The starting design is an antibody Fv that sits against a helical face of its target, an HTH iclR-type domain-containing protein from Alphaproteobacteria. All structures and binding effects described here are computed by a model, not measured.

Target sequence: MSNKQILEHASAYFKSNFPKLEAEAIICFLVFMDLGDGASVGDVARGVGMTEPGCYHFLTQLTGGSGVAAGVGLVSFENAGGGKTLLHMTDLGQSASDAVQQSFG

Starting design: VH: QVQLQQSGPELVKPGASVKMSCKASGYSFIGHALGWVKQRTGQGLEWIGEIFPIVDIAYYNEKFKDKATLTADKSSNTAYMQLSSLTSEDSAVYFCARHSEASYHSLAYWGQGTTVTVSS VL: DIELTQSPASLSASVGETVTITCRASGNAGIYLAWYQQKQGKSPQLLVYKASNLADGVPSRFSGSGSGTQYSLKINSLQPEDFGSYYCQHGSYQTPLTFGGGTKLEIK

Predicted complex (target, then binder):
């Protein structure tokens, strides 16, 4: 599976289904997909080449869901203590991951 | 409409601490970081740091990490900054500010400022 | 961290003149350069983001340009309300927020 193919399919998928997500938020999600469920915010930040506060700005677009929250609900935060935050796929996030990866077949 | 309402002016003695507030309305408080900026009289702007209320984690400019403490109360949509061990160098206006939706890298929304005067 | 050097530090001009304020970055800032206006006693207001985009409600006589390490804010046909202080600012997902030292624009 080539990174170019994943990026092309991901761009089409997110433009169609979540058109207001910034490109940086999409990149953070793709890196999280590669790292796997339970990855830390620090791990994603290192993977995308961002500072942690920079990464948090984009990851909050991926979290939340209902009410006044701004995020689209693809990922959830878990406070692991000691200033460490872990990331988990929601059901919607898993659906997005599956859809993006199907370009391989 | 995004609004950031800051607490009133503070007159404090050297060596004391002060805690100021920034009450947010018109947007999802937990969905956005809230930043803090210092401006001494007749001087430029300095970034202090920001807090992410959703996870209650703050990040600081190295210059301010031993001076400022950022907290947030999600139930009241209010962010706080405490300044410790005050000196005359801490006399300034302190703004809270929120990043733009159009560009995370810019600050589109600003509070009115809290003036802190440190006097002997 | 990227340091920003603004010039000039202060500037006198008349209503109707055109002025240019510059901001030099110590390293490549890309598009991540913003400009703010601050009138005396007031909070800063965002003028320009991503080097050249005008914020909502900013008059078209303002324009931002530049890339890499050299950026400019141009104000065409100065109006009385344009006098005040101007700051450039950088920050990206890879670098923390920093401000330039400011430029005070005064009426001649």
């Amino acid at each position: 599976m080539s990174n170019k193919q994943i990026l092309e399919h991901a761009s089409a998928y997110f433009k169609s289904n979540f058109p207001k997500l910034e490109a940086e938020a999409i990149i953070c999600f793709l890196v999280f997909m590669d790292l796997g469920d339970g990855a830390s915010v620090g791990d994603v930040a290192r993977g995308v080449g961002m500072t942690e506060p920079g990464c948090y700005h984009f990851l909050t677009q991926l979290t939340g869901g209902s009410g006044v929250a701004a995020g689209v609900g693809l990922v959830s935060f878990e406070n692991a203590g000691g200033g460490k935050t872990l990331l988990h796929m929601t059901d919607l996030g898993q659906s997005a991951s599956d859809a993006v990866q199907q370009s391989f077949g | 409409q995004v609004q950031l309402q800051q607490s009133g002016p503070e007159l404090v003695k050297p060596g004391a601490s002060v805690k100021m507030s920034c009450k947010a309305s018109g947007y999802s408080f937990i969905g956005h970081a809230l930043g803090w900026v210092k401006q001494r009289t007749g001087q430029g702007l300095e970034w202090i740091g920001e807090i992410f209320p959703i996870v209650d984690i703050a990040y600081y400019n190295e210059k301010f990490k031993d001076k400022a403490t950022l907290t947030a109360d999600k139930s009241s949509n209010t962010a706080y900054m405490q300044l410790s061990s005050l000196t005359s160098e801490d006399s300034a206006v302190y703004f809270c500010a929120r990043h733009s939706e159009a560009s995370y890298h810019s600050l589109a929304y600003w509070g009115q400022g809290t003036t802190v005067t440190v006097s002997s | 961290d990227i340091e920003l050097t603004q010039s000039p530090a202060s500037l006198s001009a008349s209503v109707g003149e055109t002025v240019t304020i510059t901001c030099r970055a110590s390293g490549n800032a890309g598009i991540y350069l913003a400009w703010y206006q601050q009138k005396q006693g007031k909070s800063p207001q965002l003028l320009v983001y991503k080097a050249s985009n005008l914020a909502d409600g900013v008059p078209s006589r303002f324009s931002g340009s530049g890339s890499g390490t050299q950026y400019s804010l141009k104000i065409n046909s100065l109006q009385p309300e344009d006098f005040g202080s101007y700051y450039c600012q950088h920050g990206s997902y890879q670098t923390p927020l920093t401000f330039g030292g400011g430029t005070k624009l005064e009426i001649k």

Residues are numbered sequentially along each chain, not by an antibody convention. Heavy-chain CDR-H2 covers target Pro53, Tyr56 and Phe77, with its Glu50 hydrogen-bonded to target His57. CDR-H3 also meets that histidine, while light-chain CDR-L3 runs along the target loop from Gly49 to Thr51. Each candidate is made from, and compared with, the best design so far, called the incumbent.

## Heavy-chain Tyr104Leu

Tyr104 in CDR-H3 lies against target Gly54 and His57. With leucine in its place, predicted binding is about the same, and the starting design remains the incumbent. Leucine keeps His57 and trades Gly54 for Phe58, which suggests that an aliphatic side chain serves here about as well as a ring.

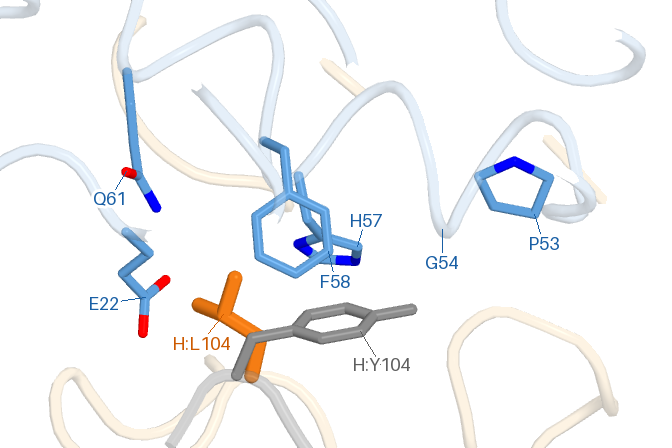
Heavy-chain Tyr104Leu near target Gly54, His57 and Phe58, with the old side chain gray, the new one orange and target residues blue. Here and below, any dashes link polar atoms that lie close in one sampled model; the text follows the consensus of the predictions, so the two can differ.

## Heavy-chain His99Asp

His99, also in CDR-H3, rests against target His57. The aspartate candidate is predicted to bind more tightly and becomes the incumbent. Asp99 makes no steady target contact, but heavy-chain Tyr104 gains a hydrogen bond to the backbone of target Pro53. The benefit may be indirect, with a shorter side chain letting the loop settle differently.

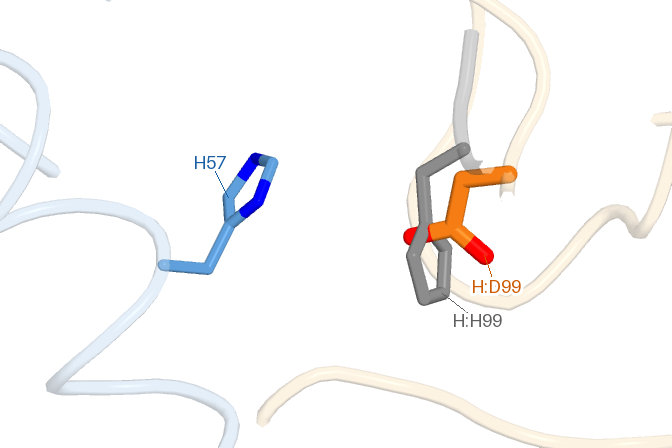
Heavy-chain His99Asp beside target His57.

## Heavy-chain Tyr59Phe

Tyr59 in CDR-H2 hydrogen-bonds to target Glu52 and lies across Glu52, Pro53 and Tyr56. Removing its hydroxyl is predicted to stabilize the complex, and Phe59 is carried forward.

The ring keeps its neighbours. Heavy-chain Ile30 now reaches target Gly65 and heavy-chain Phe52 engages His57, although the new Tyr104 hydrogen bond disappears. The hydroxyl's bond to Glu52 may not repay the cost of taking both groups out of water.

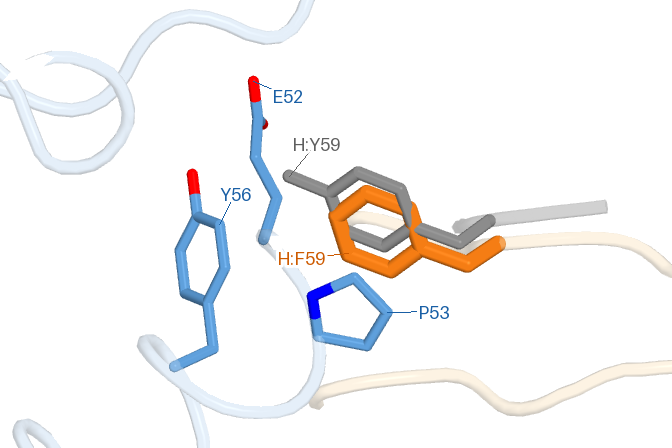
Heavy-chain Tyr59Phe with target Glu52, Pro53 and Tyr56.

## Heavy-chain Ser28Leu + Ile54Leu + Ile57Val

In the incumbent, Ser28 hydrogen-bonds to the backbone of target Ala69, Ile54 touches Thr63 and Phe77, and Ile57 touches Tyr56 and Gly83. Predicted binding is weaker with these mutations, so none is kept.

Leu28 finds no steady partner, Leu54 loses Thr63, and heavy-chain Ile30 leaves Gly65, while Val57 preserves its contacts. This edge of the interface seems to loosen, but the candidate cannot show which mutation is responsible.

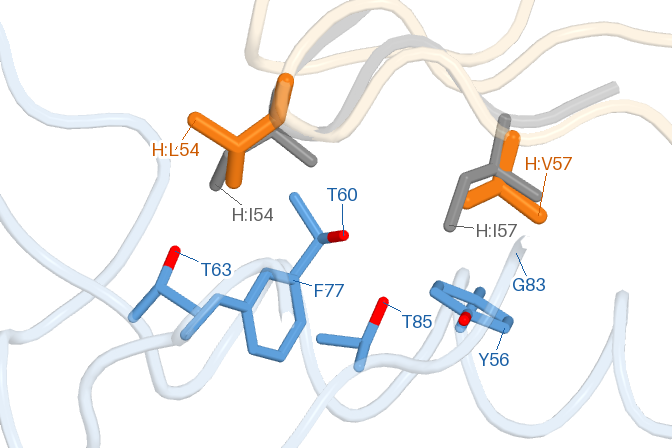
Heavy-chain Ile54Leu and Ile57Val near target Tyr56, Thr63, Phe77 and Gly83.

## Heavy-chain Phe59Gln

Glutamine replaces the ring that covers target Glu52, Pro53 and Tyr56. The candidate is predicted to bind far more weakly, and Phe59 stays. The model cannot place the antibody reliably, so there are no new contacts to read. Taken with the tyrosine result, this suggests that the patch favors a flat, nonpolar surface over a hydrogen-bonding group.

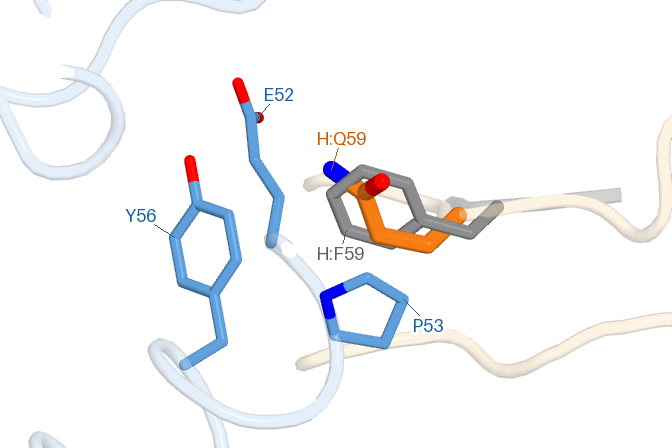
Heavy-chain Phe59Gln with target Glu52, Pro53 and Tyr56.

## Light-chain Gln94Arg

Gln94 in CDR-L3 hydrogen-bonds to the backbone of target Gly49. Arginine leaves predicted binding essentially unchanged and is not adopted. It makes the same bond, and heavy-chain Tyr104 regains its bond to Pro53. Either long side chain can apparently serve as a donor, with no evident reward for the charge.

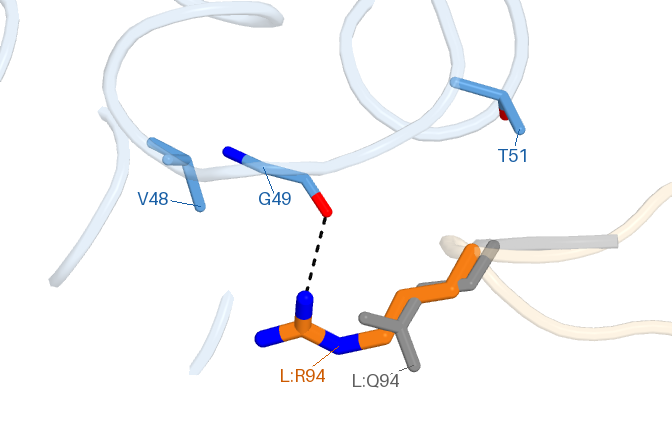
Light-chain Gln94Arg near target Val48, Gly49 and Thr51.

## Heavy-chain Ser28Thr

This mutation adds a methyl group to the CDR-H1 serine that bonds to the backbone of target Ala69. The candidate is predicted to bind about as tightly as the incumbent, which stands. Thr28 gives up the hydrogen bond and leans against Gly65, perhaps an even exchange at the rim of the interface.

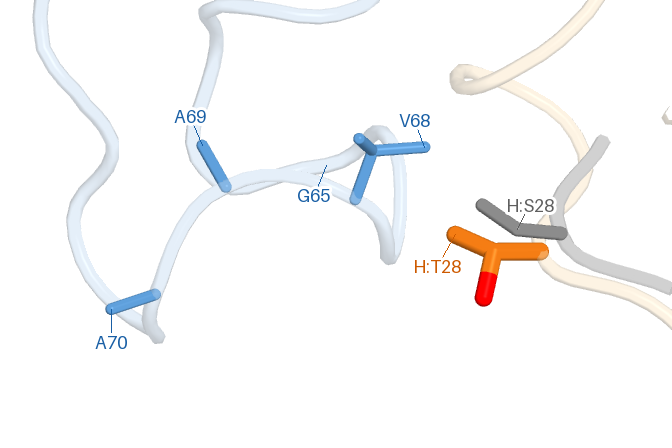
Heavy-chain Ser28Thr near target Gly65, Val68 and Ala69.

## Heavy-chain Asp99Val

Asp99 only grazes target His57. Valine there is predicted to destabilize the complex, and aspartate is retained.

Val99 presses against His57, heavy-chain Glu50 hydrogen-bonds to it, and heavy-chain Ala102 reaches His57 and Phe58. However, heavy-chain Tyr104 loses Gly54 and His57, and Ile30 loses Gly65. Both histidine and valine at position 99 touch His57 directly and fare worse than aspartate, so a short, acidic residue that leaves it room may suit this spot.

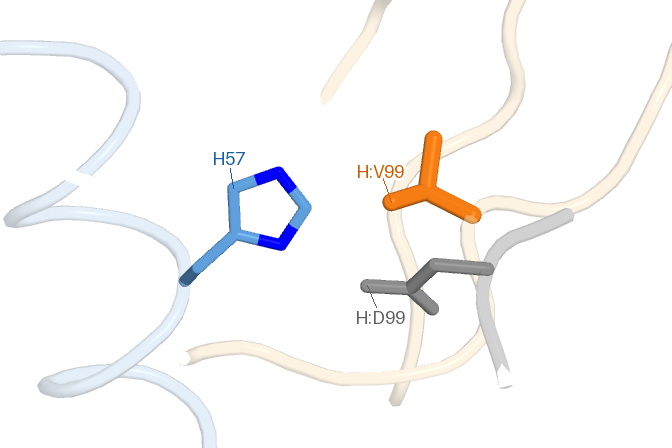
Heavy-chain Asp99Val beside target His57.

## Heavy-chain Tyr104Pro + His105Phe + light-chain Thr95Ser

Heavy-chain Tyr104 contacts target Gly54 and His57, His105 has no steady partner, and light-chain Thr95 just brushes target Thr51. Predicted binding is stronger, and all three mutations pass into the new incumbent.

Pro104 meets His57 and Phe58, and Phe105 spreads over Gly54, His57 and Phe58; Ser95 makes no lasting contact. Heavy-chain Glu50 hydrogen-bonds to His57, and light-chain Lys50 forms a salt bridge with target Glu22. Proline may stiffen the loop while phenylalanine covers the helix, though the individual contributions cannot be separated.

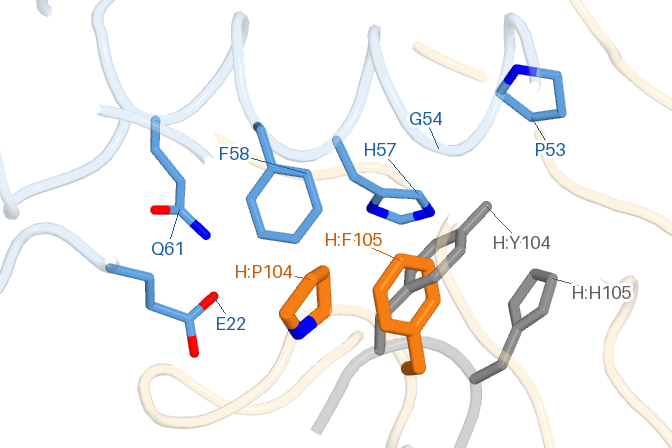
Heavy-chain Tyr104Pro and His105Phe near target Gly54, His57 and Phe58.

## Light-chain Pro96Gly

Pro96 in CDR-L3 has no steady contact with the target. With glycine, predicted binding is much weaker, so proline stays.

Gly96 makes no contact either, yet the interface shifts. Heavy-chain Pro104 moves from target His57 to Glu22, Phe105 loses Gly54, and light-chain Tyr32 settles against Glu24 and Phe58. Proline probably holds a loop shape that supports neighbouring CDR-H3, which flexible glycine cannot maintain.

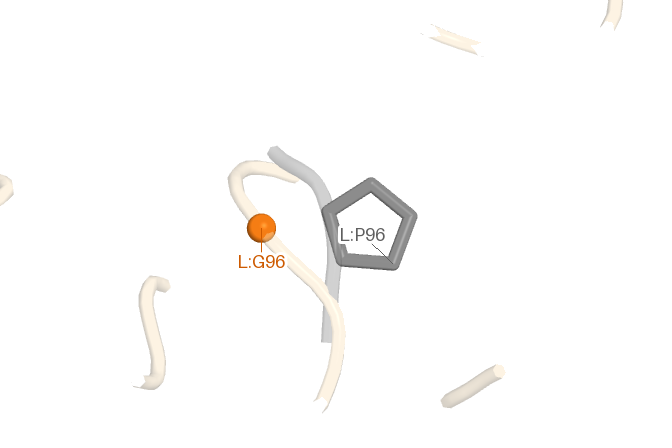
Light-chain Pro96Gly, with no target residue close enough to be drawn.

## Heavy-chain Ser28Pro + Ser103Thr + Phe105Gly

Ser28 and Ser103 lightly touch target Gly65 and Glu22, respectively, while Phe105 covers Gly54, His57 and Phe58. The combination is predicted to destabilize the complex severely and is set aside.

Pro28 only skims Ala69, and neither Thr103 nor Gly105 holds a contact. Heavy-chain Glu50 and Phe52 also lose target His57. Removal of the ring at 105 is a plausible cause, but that mutation is not tested alone.

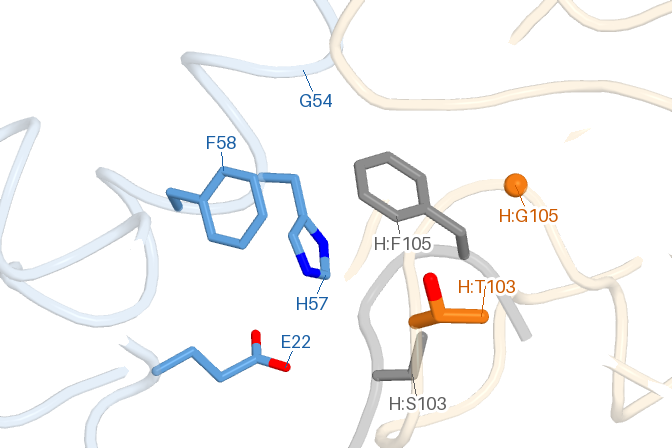
Heavy-chain Ser103Thr and Phe105Gly near target Glu22, Gly54, His57 and Phe58.

## Heavy-chain Phe52Tyr

Phe52 in CDR-H2 nestles among target Pro53, Tyr56 and His57. With a hydroxyl added, the antibody is predicted to bind much more weakly, and the incumbent holds. No dependable binding arrangement emerges. The ring may be too enclosed to accommodate an extra polar group.

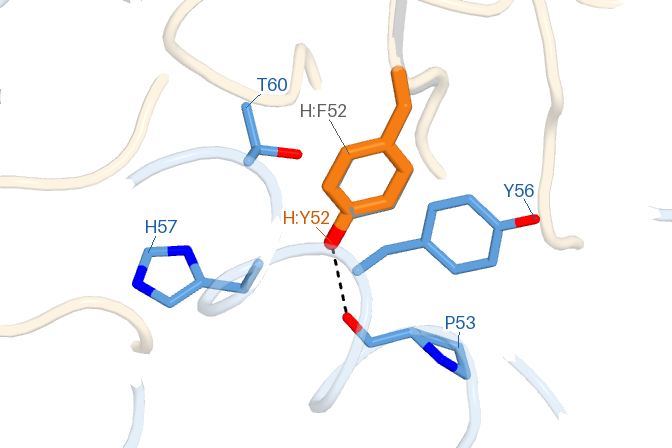
Heavy-chain Phe52Tyr with target Pro53, Tyr56, His57 and Thr60.

## Heavy-chain Ile54Leu

Ile54 sits against target Thr63 and Phe77, and this time it is mutated alone. Predicted binding is weaker, so isoleucine is kept. Leucine touches the same residues, leaving the result unexplained by contacts. Isoleucine's branching near the backbone may simply fit better.

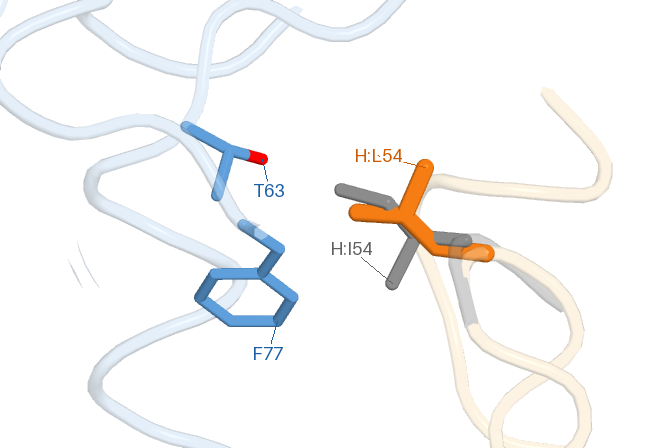
Heavy-chain Ile54Leu beside target Thr63 and Phe77.

## Light-chain Tyr93Asp

Tyr93 in CDR-L3 lies against target Glu24, Met50 and Phe58, and its backbone hydrogen-bonds with Thr51. Aspartate makes little difference to predicted binding and is not carried forward.

Asp93 keeps Met50 and the backbone bonds, but loses Phe58 and brings a negative charge near Glu24. Such tolerance suggests that the main chain does much of the work here.

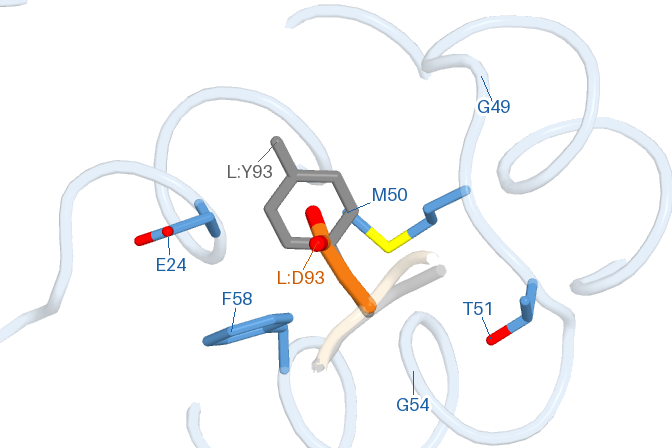
Light-chain Tyr93Asp near target Glu24, Met50, Thr51 and Phe58.

## Heavy-chain Gly31Leu + Val55Leu + light-chain Tyr93Phe

Heavy-chain Gly31 is just within reach of target Thr60, Gly65 and Ser66. Heavy-chain Val55 contacts Tyr56, Phe77 and Asn79, with a backbone hydrogen bond to Asn79, and light-chain Tyr93 meets Glu24, Met50, Thr51 and Phe58. Predicted binding is far weaker, and the incumbent is unchanged.

The model settles on no trustworthy complex. Since position 93 tolerates aspartate, crowding by either leucine is a reasonable suspicion, but no mutation is isolated.

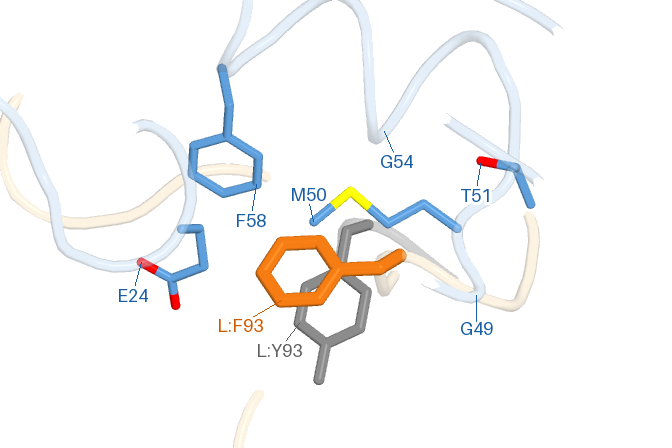
Light-chain Tyr93Phe near target Glu24, Met50, Thr51 and Phe58.

## The final design

The best design carries heavy-chain Tyr59Phe + His99Asp + Tyr104Pro + His105Phe and light-chain Thr95Ser. It is predicted to bind far more tightly than the starting design, with a confidently modelled interface.

Final design: VH: QVQLQQSGPELVKPGASVKMSCKASGYSFIGHALGWVKQRTGQGLEWIGEIFPIVDIAFYNEKFKDKATLTADKSSNTAYMQLSSLTSEDSAVYFCARDSEASPFSLAYWGQGTTVTVSS VL: DIELTQSPASLSASVGETVTITCRASGNAGIYLAWYQQKQGKSPQLLVYKASNLADGVPSRFSGSGSGTQYSLKINSLQPEDFGSYYCQHGSYQSPLTFGGGTKLEIK

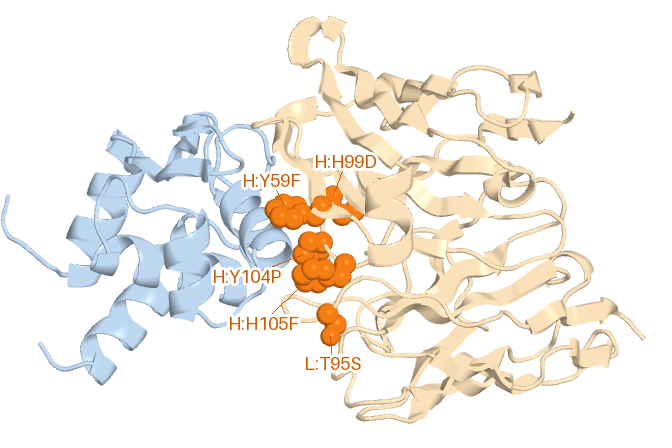
The whole final complex, with the target pale blue, the binder pale orange and side chains that differ from the start as orange spheres.

## What this target wants from a binder

The predictions favor nonpolar cover over the target helix from Glu52 to Phe58. Phenylalanine is preferred at heavy-chain 52 and 59, and Pro104 with Phe105, introduced as part of one set, covers His57 and Phe58. Nearby, heavy-chain Ile54 and Val55 meet target Phe77, with isoleucine preferred to leucine at 54.

Polar contacts surround this core: heavy-chain Glu50 to target His57, light-chain Lys50 to Glu22, Tyr32 to Glu24, Gln94 to Gly49, and the backbone at 93 to Thr51. Heavy-chain Asp99 and light-chain Pro96 are favored despite making little or no contact.

Heavy-chain 28 accepts serine or threonine, and light-chain 93 and 94 tolerate the charged residues tried. The predictions argue against polar groups at heavy-chain 52 or 59, histidine or valine at heavy-chain 99, and glycine at light-chain 96.